User: The target is a UPF0033 domain-containing protein from Salinivibrio, possibly a single domain of it.

Target sequence: MECQTLDLRAHVCPMALLLAKRAAASLRAGEQLVILLGDQGAKNDIPTYFTREGFTIAWLDTPASRLHVTKQ

Starting nanobody, numbered sequentially along the chain: QVQLVEYGGGSVQAGGYLRLSCVASGSTLSIYYNGWYRQAPGKERELVASISRRGRTYYADSVKGRFTISRDNAKNTVYLQMNSLKPEDTAVYYCAAISVYTADGNYWGQGTQVTVSS

Backbone model:
Amino acid sequence: MECQTLDLRAHVCPMALLLAKRAAASLRAGEQLVILLGDQGAKNDIPTYFTREGFTIAWLDTPASRLHVTKQ
Amino acid sequence: QVQLVEYGGGSVQAGGYLRLSCVASGSTLSIYYNGWYRQAPGKERELVASISRRGRTYYADSVKGRFTISRDNAKNTVYLQMNSLKPEDTAVYYCAAISVYTADGNYWGQGTQVTVSS
């Protein structure tokens, strides 16, 4: 399965969150997305959103900047 | 459902000031990201200023030092104080409340026109 990348490093919330929500709406079950985050607010809130919406999430790096999400 | 209504738009000469208000009903604004966006004709809507659930603020570079966002939780209202207005600030200004928790928790006001003439 091809893993798409969404680069949100130039955005702060709520714009970053809106863009993440838009990308999530296009995912079908089993599809994946890697989200690049720079803003600290986005790093707190975007994982919260995806967890609440039932996605499987994991940080791909330390320190956290690349969030891997999978639509169940 | 959250309803947002913007007030305070209008016409002003360059160098002037306006204060926008966004009054919410149906839910408490403080559980959302609250923000002001603007859209000029032929341009994409851009984030102007936001205030997080915990009160942290953000400003676009084009308005830093001139605009101030604030929230009055008791009045369930978010404000945008706009000082030193320039003709390039002319746009329709939209208030938004964006949920961290749900995909469809994105609420927008109807917009209020701000026109700055030289």

Advisor: All structures and binding effects here are computed predictions, not measurements.

User: The first trial changes the nanobody's tyrosine 33 to threonine in CDR1 and arginine 54 to tyrosine in CDR2. Neither has defined contacts, since the starting design has no reliable placement. Is binding increased, decreased or unchanged?

Advisor: Predicted binding is increased, making this the best design so far. Thr33 rests against the target's Cys13 and Pro14, while Tyr54 finds no lasting contact. A compact side chain may fit better where that target loop meets a helix, though either substitution could be responsible.

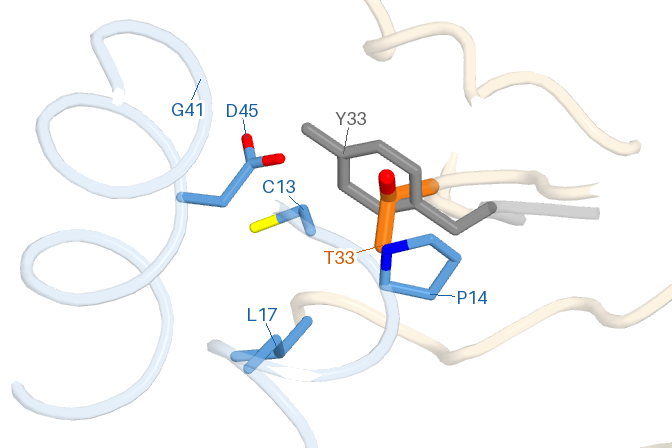
Tyrosine 33 to threonine near the target's Cys13 and Pro14, with the old side chain gray, the new one orange and target residues blue. Each close-up shows one of several predicted models, with close polar atoms joined by dashes; the discussion ignores those that don't recur across predictions.

User: Do arginine 56 to histidine in CDR2 and asparagine 106 to methionine in CDR3 give the target a stronger partner? Arg56 lies against the target's Gln40; Asn106 touches its Leu18 and hydrogen-bonds to its Lys21.

Advisor: Yes, a much stronger predicted partner, and both carry forward. His56 only grazes Gln40, but Met106 covers the target's Pro14, Met15 and Leu18. That nonpolar patch plausibly suits methionine, although the substitutions are not separated. Elsewhere, the binder's Thr33 and Asp104 gain hydrogen bonds, while its Arg53 loses a salt bridge to the target's Asp45.

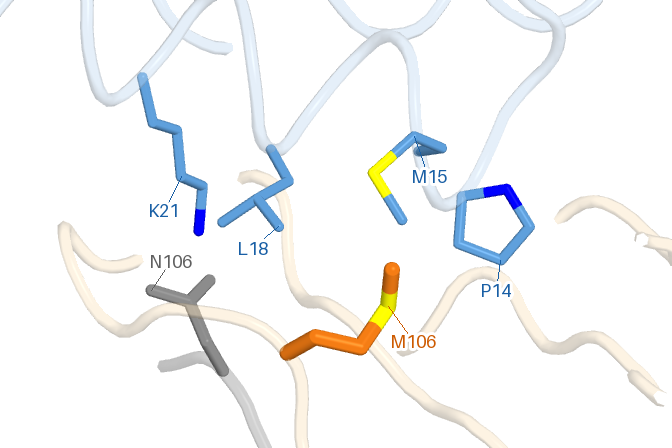
Asparagine 106 to methionine beside the target's Pro14, Met15, Leu18 and Lys21.

User: In CDR3, Ile98 sits against the target's Pro14, Leu17, Leu18 and Lys21, and the backbone of Thr102 hydrogen-bonds to that lysine. Do isoleucine 98 to phenylalanine and threonine 102 to tyrosine improve binding?

Advisor: No, predicted binding is far worse, so both are dropped. The nanobody loses its reliable placement. The rings may be too bulky for a loop lying so close to the target helix.

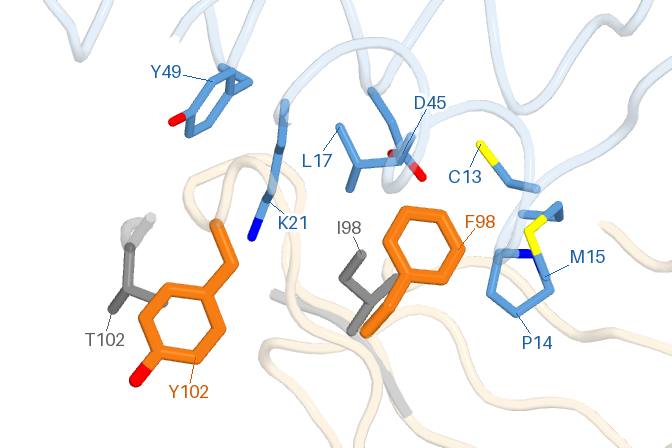
Isoleucine 98 to phenylalanine and threonine 102 to tyrosine, overlaid on the earlier complex near the target's Pro14, Leu17 and Lys21.

User: Rate histidine 56 to lysine with isoleucine 98 to arginine as positive, negative or null for affinity. His56 skims the target's Gln40, and Ile98 occupies the patch around its Leu17 and Leu18.

Advisor: Strongly negative, by prediction, and neither stays. No dependable complex emerges. Arg98 would put a positive charge on a greasy surface beside the target's Lys21, which is a likely cost.

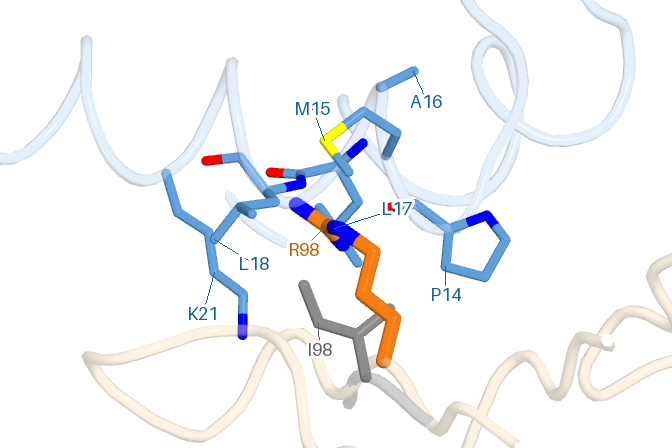
Isoleucine 98 to arginine, overlaid on the earlier complex near the target's Leu17, Leu18 and Lys21.

User: Imagine the best design so far with tyrosine 58 to asparagine in CDR2 and isoleucine 98 to leucine. Tyr58 touches the target's Val12, and Ile98 that same greasy patch. How would affinity compare?

Advisor: Predicted affinity is higher, and this becomes the best design so far. Asn58 keeps Val12 and adds a hydrogen bond to the target's Asp39, while Leu98 retains isoleucine's contacts. The binder's Ser52 and Tyr101 gain packing, though Met106 now touches only Pro14 and Thr33 loses its hydrogen bond. The bond to Asp39, leucine's shape or both may help.

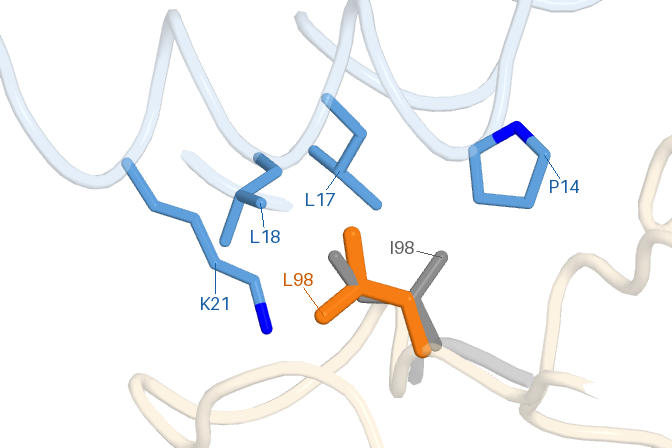
Isoleucine 98 to leucine among the target's Pro14, Leu17, Leu18 and Lys21.

User: Classify the effect of threonine 33 to asparagine with serine 99 to aspartate in CDR3. Thr33 meets the target's Cys13 and Pro14, and Ser99 bonds to its Lys21 through the backbone.

Advisor: Predicted binding is sharply decreased, and both are discarded. The binder's position becomes uncertain. Asparagine may suit that nonpolar spot poorly, and the nearby lysine is apparently no guarantee that an added aspartate helps.

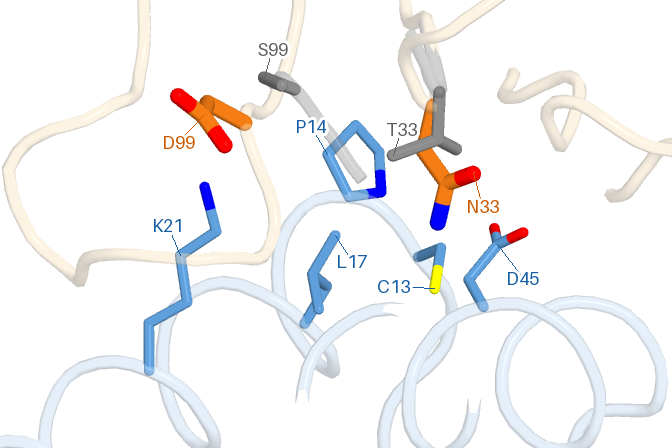
Threonine 33 to asparagine and serine 99 to aspartate, overlaid on the earlier complex near the target's Cys13, Pro14 and Lys21.

User: Do asparagine 34 to tyrosine in CDR1 and aspartate 104 to glutamate in CDR3 make a stronger partner? Asn34 brushes the target's Pro14, and Asp104's backbone bonds to its Lys21.

Advisor: No, a much weaker one in the prediction, so neither is kept. Both new residues preserve those contacts. The binder's Ser52 leaves the target's Gly41, and Met106 regains Leu18, but these small shifts do not explain the drop.

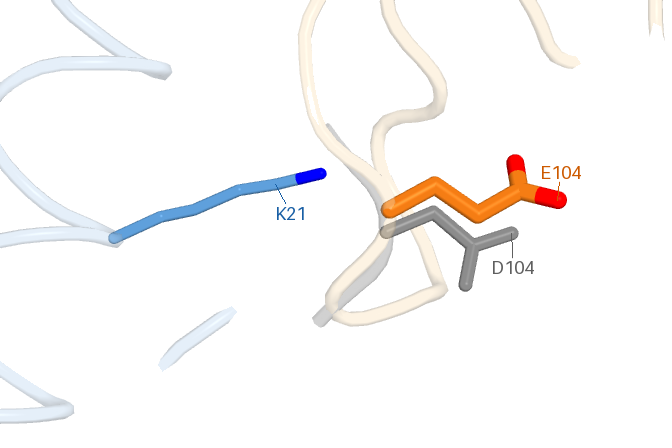
Aspartate 104 to glutamate beside the target's Lys21.

User: Does binding improve with arginine 53 to serine in CDR2 and valine 100 to tyrosine in CDR3? Arg53 hardly reaches the target's Asp45, while Val100 nestles against its Leu17, Asp45 and Thr48.

Advisor: No, it is predicted to bind far worse, and the pair is dropped. Ser53 hydrogen-bonds to Asp45, and Tyr100 forms a backbone-to-backbone bond with the target's Tyr49 but loses Leu17. Valine may fit between the target's helices in a way the larger ring cannot.

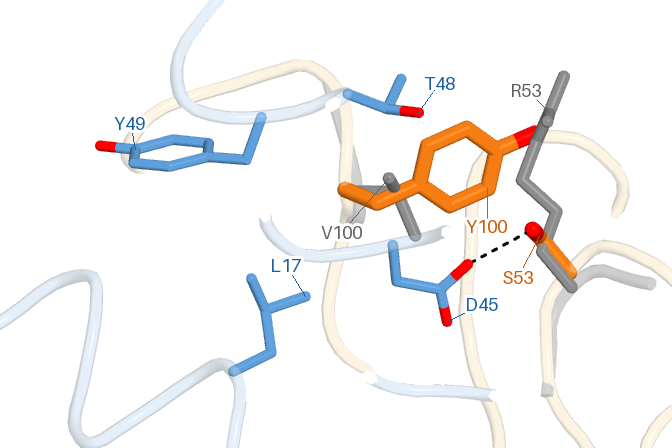
Valine 100 to tyrosine and arginine 53 to serine near the target's Leu17, Asp45, Thr48 and Tyr49.

User: How do threonine 102 to serine and methionine 106 to glutamine rate? Thr102's backbone holds the target's Lys21, and Met106 lies on its Pro14.

Advisor: Strongly negative for predicted affinity, so both are left behind. No clear binding arrangement remains. Polar glutamine may cover Pro14 poorly, and serine's missing methyl could loosen the loop.

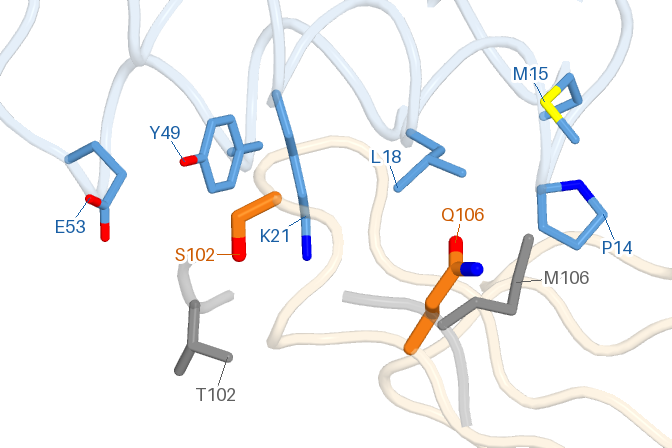
Methionine 106 to glutamine and threonine 102 to serine, overlaid on the earlier complex near the target's Pro14, Leu18 and Lys21.

User: Suppose we combine asparagine 58 to tyrosine with valine 100 to tyrosine. Asn58 engages the target's Val12 and Asp39, and Val100 its Leu17, Asp45 and Thr48. How would affinity compare?

Advisor: Modelled affinity is far lower, and neither carries forward. The complex is no longer well defined. Tyr58 was tolerated in earlier designs, so suspicion falls more on Tyr100, although giving up the Asp39 bond may contribute.

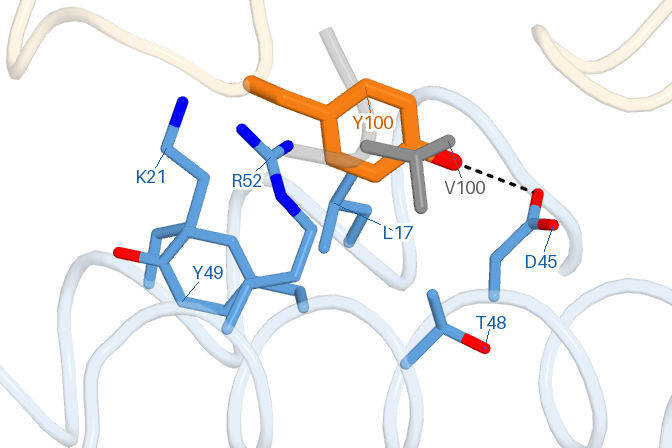
Valine 100 to tyrosine near the target's Leu17, Asp45, Thr48 and Tyr49.

User: Classify serine 99 to proline with glycine 105 to serine, both in CDR3. Ser99's backbone bonds to the target's Lys21, and Gly105 just brushes its Leu18.

Advisor: Predicted binding is essentially unchanged, so the best design so far stands. Both contacts persist, probably because proline still offers a backbone carbonyl and position 105 lies at the margin. The binder's Arg53 gains a salt bridge to the target's Asp45, while Ser52 loses its packing.

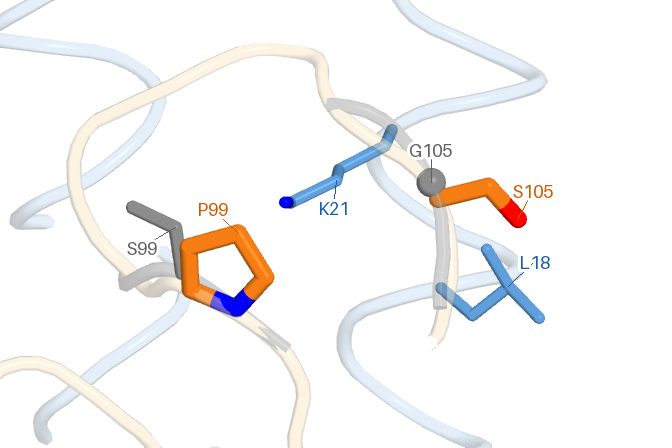
Serine 99 to proline and glycine 105 to serine near the target's Leu18 and Lys21.

User: Would asparagine 34 to leucine and leucine 98 to methionine give a stronger partner? Asn34 grazes the target's Pro14, and Leu98 covers its Pro14, Leu17, Leu18 and Lys21.

Advisor: No, a weaker predicted partner, and both are dropped. The new residues keep those contacts and Met106 regains the target's Met15, but the binder's Val100 loses Leu17 and Ser52 loses Gly41. Flexible methionine may support the loop less well than branched leucine, or Leu34 may disturb its neighbours.

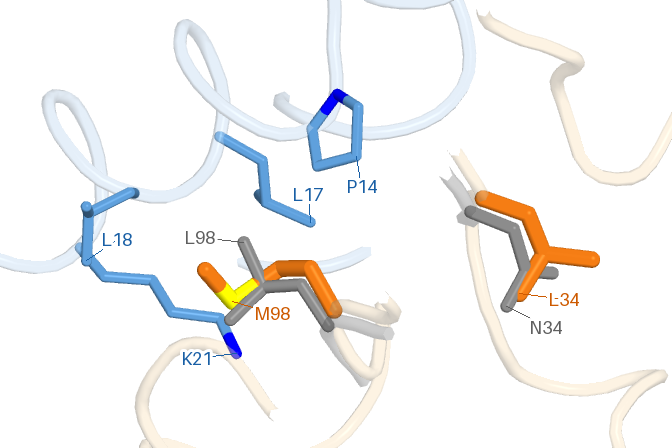
Leucine 98 to methionine and asparagine 34 to leucine near the target's Pro14, Leu17, Leu18 and Lys21.

User: Do threonine 33 to tyrosine and tyrosine 54 to arginine, restoring the starting residues, improve binding? Thr33 touches the target's Cys13 and Pro14, and Tyr54 now leans on its Asn44.

Advisor: No, computed binding is much worse, so Thr33 and Tyr54 stay. Tyr33 reaches further, adding the target's Gly41 and Asp45, and Arg54 keeps Asn44. However, the binder's Ser52 loses Gly41 and His56 loses Gln40. The ring may push CDR2 away despite making more contacts itself.

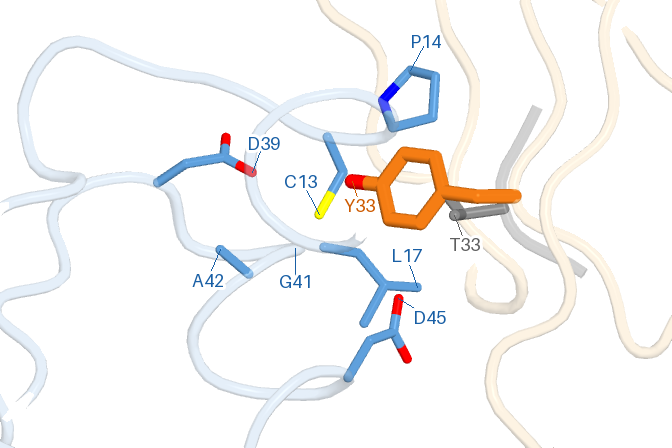
Threonine 33 to tyrosine among the target's Cys13, Pro14, Gly41 and Asp45.

User: Rate glycine 35 to valine in CDR1 with serine 52 to tyrosine in CDR2. Gly35 skims the target's Pro14, and Ser52 sits against its Gly41.

Advisor: Most likely strongly negative for predicted affinity, and neither is retained. Val35 presses on Pro14, while Tyr52 keeps Gly41, touches the target's Cys13 and hydrogen-bonds to its backbone and to Asp39. Yet the binder's Thr33 loses Cys13 and Pro14, and His56 loses Gln40. The added bulk seems to displace useful contacts.

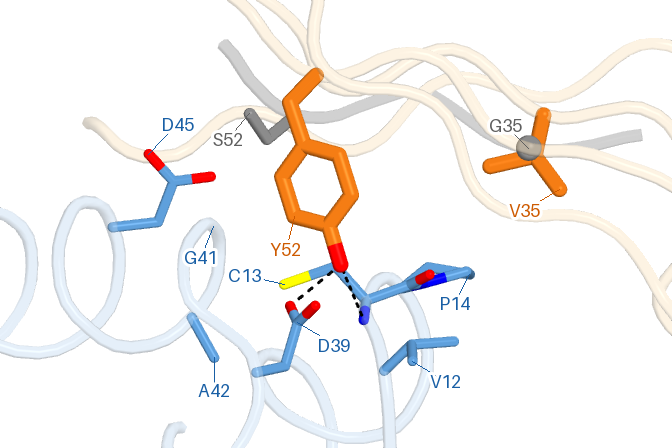
Serine 52 to tyrosine and glycine 35 to valine near the target's Cys13, Pro14, Asp39 and Gly41.

User: Picture histidine 56 to arginine with valine 100 to tyrosine. His56 now rests on the target's Gln40 and Gly41, and Val100 on its Leu17, Asp45 and Thr48. How would affinity compare?

Advisor: Expected affinity is far lower, so both are dropped. The binder has no settled position. Tyr100 has now fared badly with different partners, suggesting limited room there, though it never appears alone.

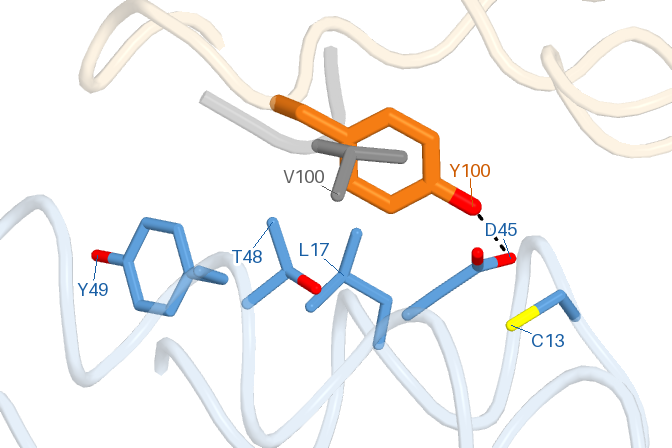
Valine 100 to tyrosine near the target's Leu17, Asp45, Thr48 and Tyr49.

User: Classify asparagine 58 to serine with tyrosine 101 to asparagine in CDR3. Asn58 contacts the target's Val12 and Asp39, and Tyr101 lies along its Thr48 and Arg52.

Advisor: Predicted binding is greatly decreased, and neither stays. Ser58 preserves asparagine's contacts. Asn101 touches and hydrogen-bonds to Arg52 but loses Thr48, while the binder's Thr33 and Arg53 gain bonds to the target's Asp45. These bonds apparently cannot replace a broad aromatic surface.

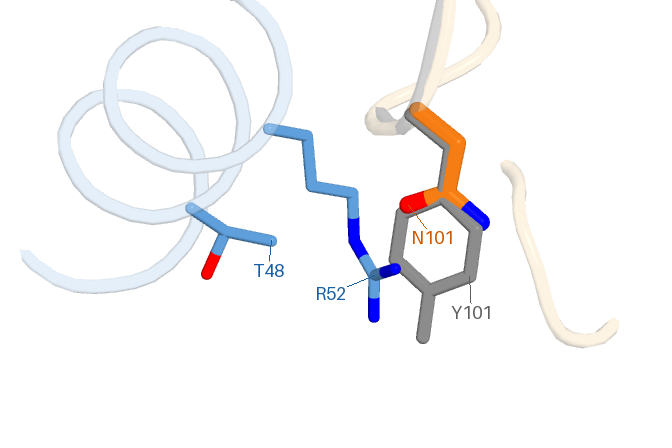
Tyrosine 101 to asparagine beside the target's Thr48 and Arg52.

User: Do tyrosine 101 to arginine and threonine 102 to serine make a stronger partner? Tyr101 covers the target's Thr48 and Arg52, and Thr102's backbone bonds to its Lys21.

Advisor: No, a far weaker one by prediction, and both are dropped. Ser102 keeps the backbone bond, but Arg101 loses Thr48 and brings its positive charge close to the target's Arg52. Repulsion and the missing ring are plausible causes, though Ser102 may share the blame.

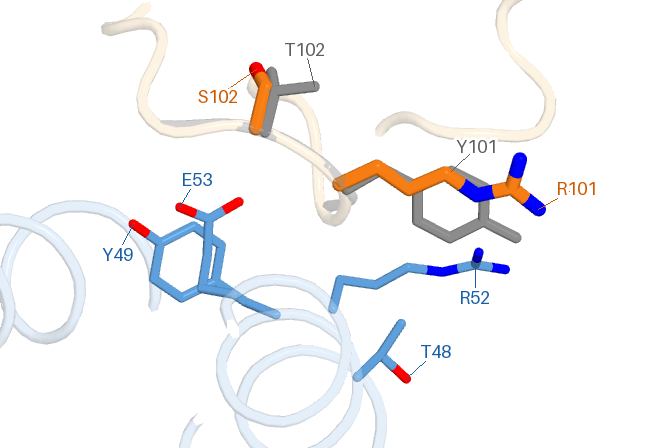
Tyrosine 101 to arginine and threonine 102 to serine near the target's Thr48, Tyr49, Arg52 and Glu53.

User: Which design is best overall, and what does this target want?

Advisor: The fifth trial's design, carrying Thr33, Tyr54, His56, Asn58, Leu98 and Met106. It has a confidently modelled interface and far better predicted binding than the start.

Final sequence: QVQLVEYGGGSVQAGGYLRLSCVASGSTLSIYTNGWYRQAPGKERELVASISRYGHTNYADSVKGRFTISRDNAKNTVYLQMNSLKPEDTAVYYCAALSVYTADGMYWGQGTQVTVSS

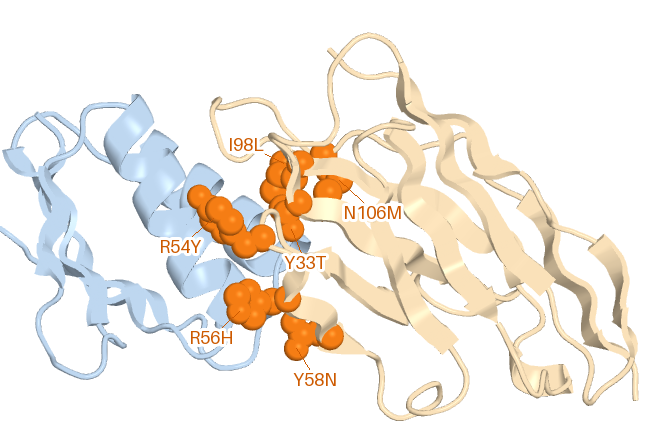
The final complex, with the target pale blue, the binder pale orange and side chains that differ from the start as orange spheres.

Since substitutions came in pairs, individual preferences are inferences. In CDR3, the predictions favor aliphatic Leu98 and Met106 on the target's nonpolar helix around Pro14, compact Val100 between its Leu17 and Thr48, and aromatic Tyr101 along its Arg52. The backbones of binder residues 99, 102 and 104 hold the target's Lys21.

In CDR1 and CDR2, they favor small side chains at the closest approaches: Thr33 and Ser50 at the target's Cys13, and Ser52 at its Gly41. The binder's Tyr54 and His56 cover the target's Asn44 and Gln40, while polar Asn58 bonds to its Asp39.

They disfavor added bulk at binder positions 33 to 35, 52 and 100, a ring or positive charge at 98, a polar residue at 106, and losing the ring at 101. Extra hydrogen bonds seldom appear to make up for disturbed packing.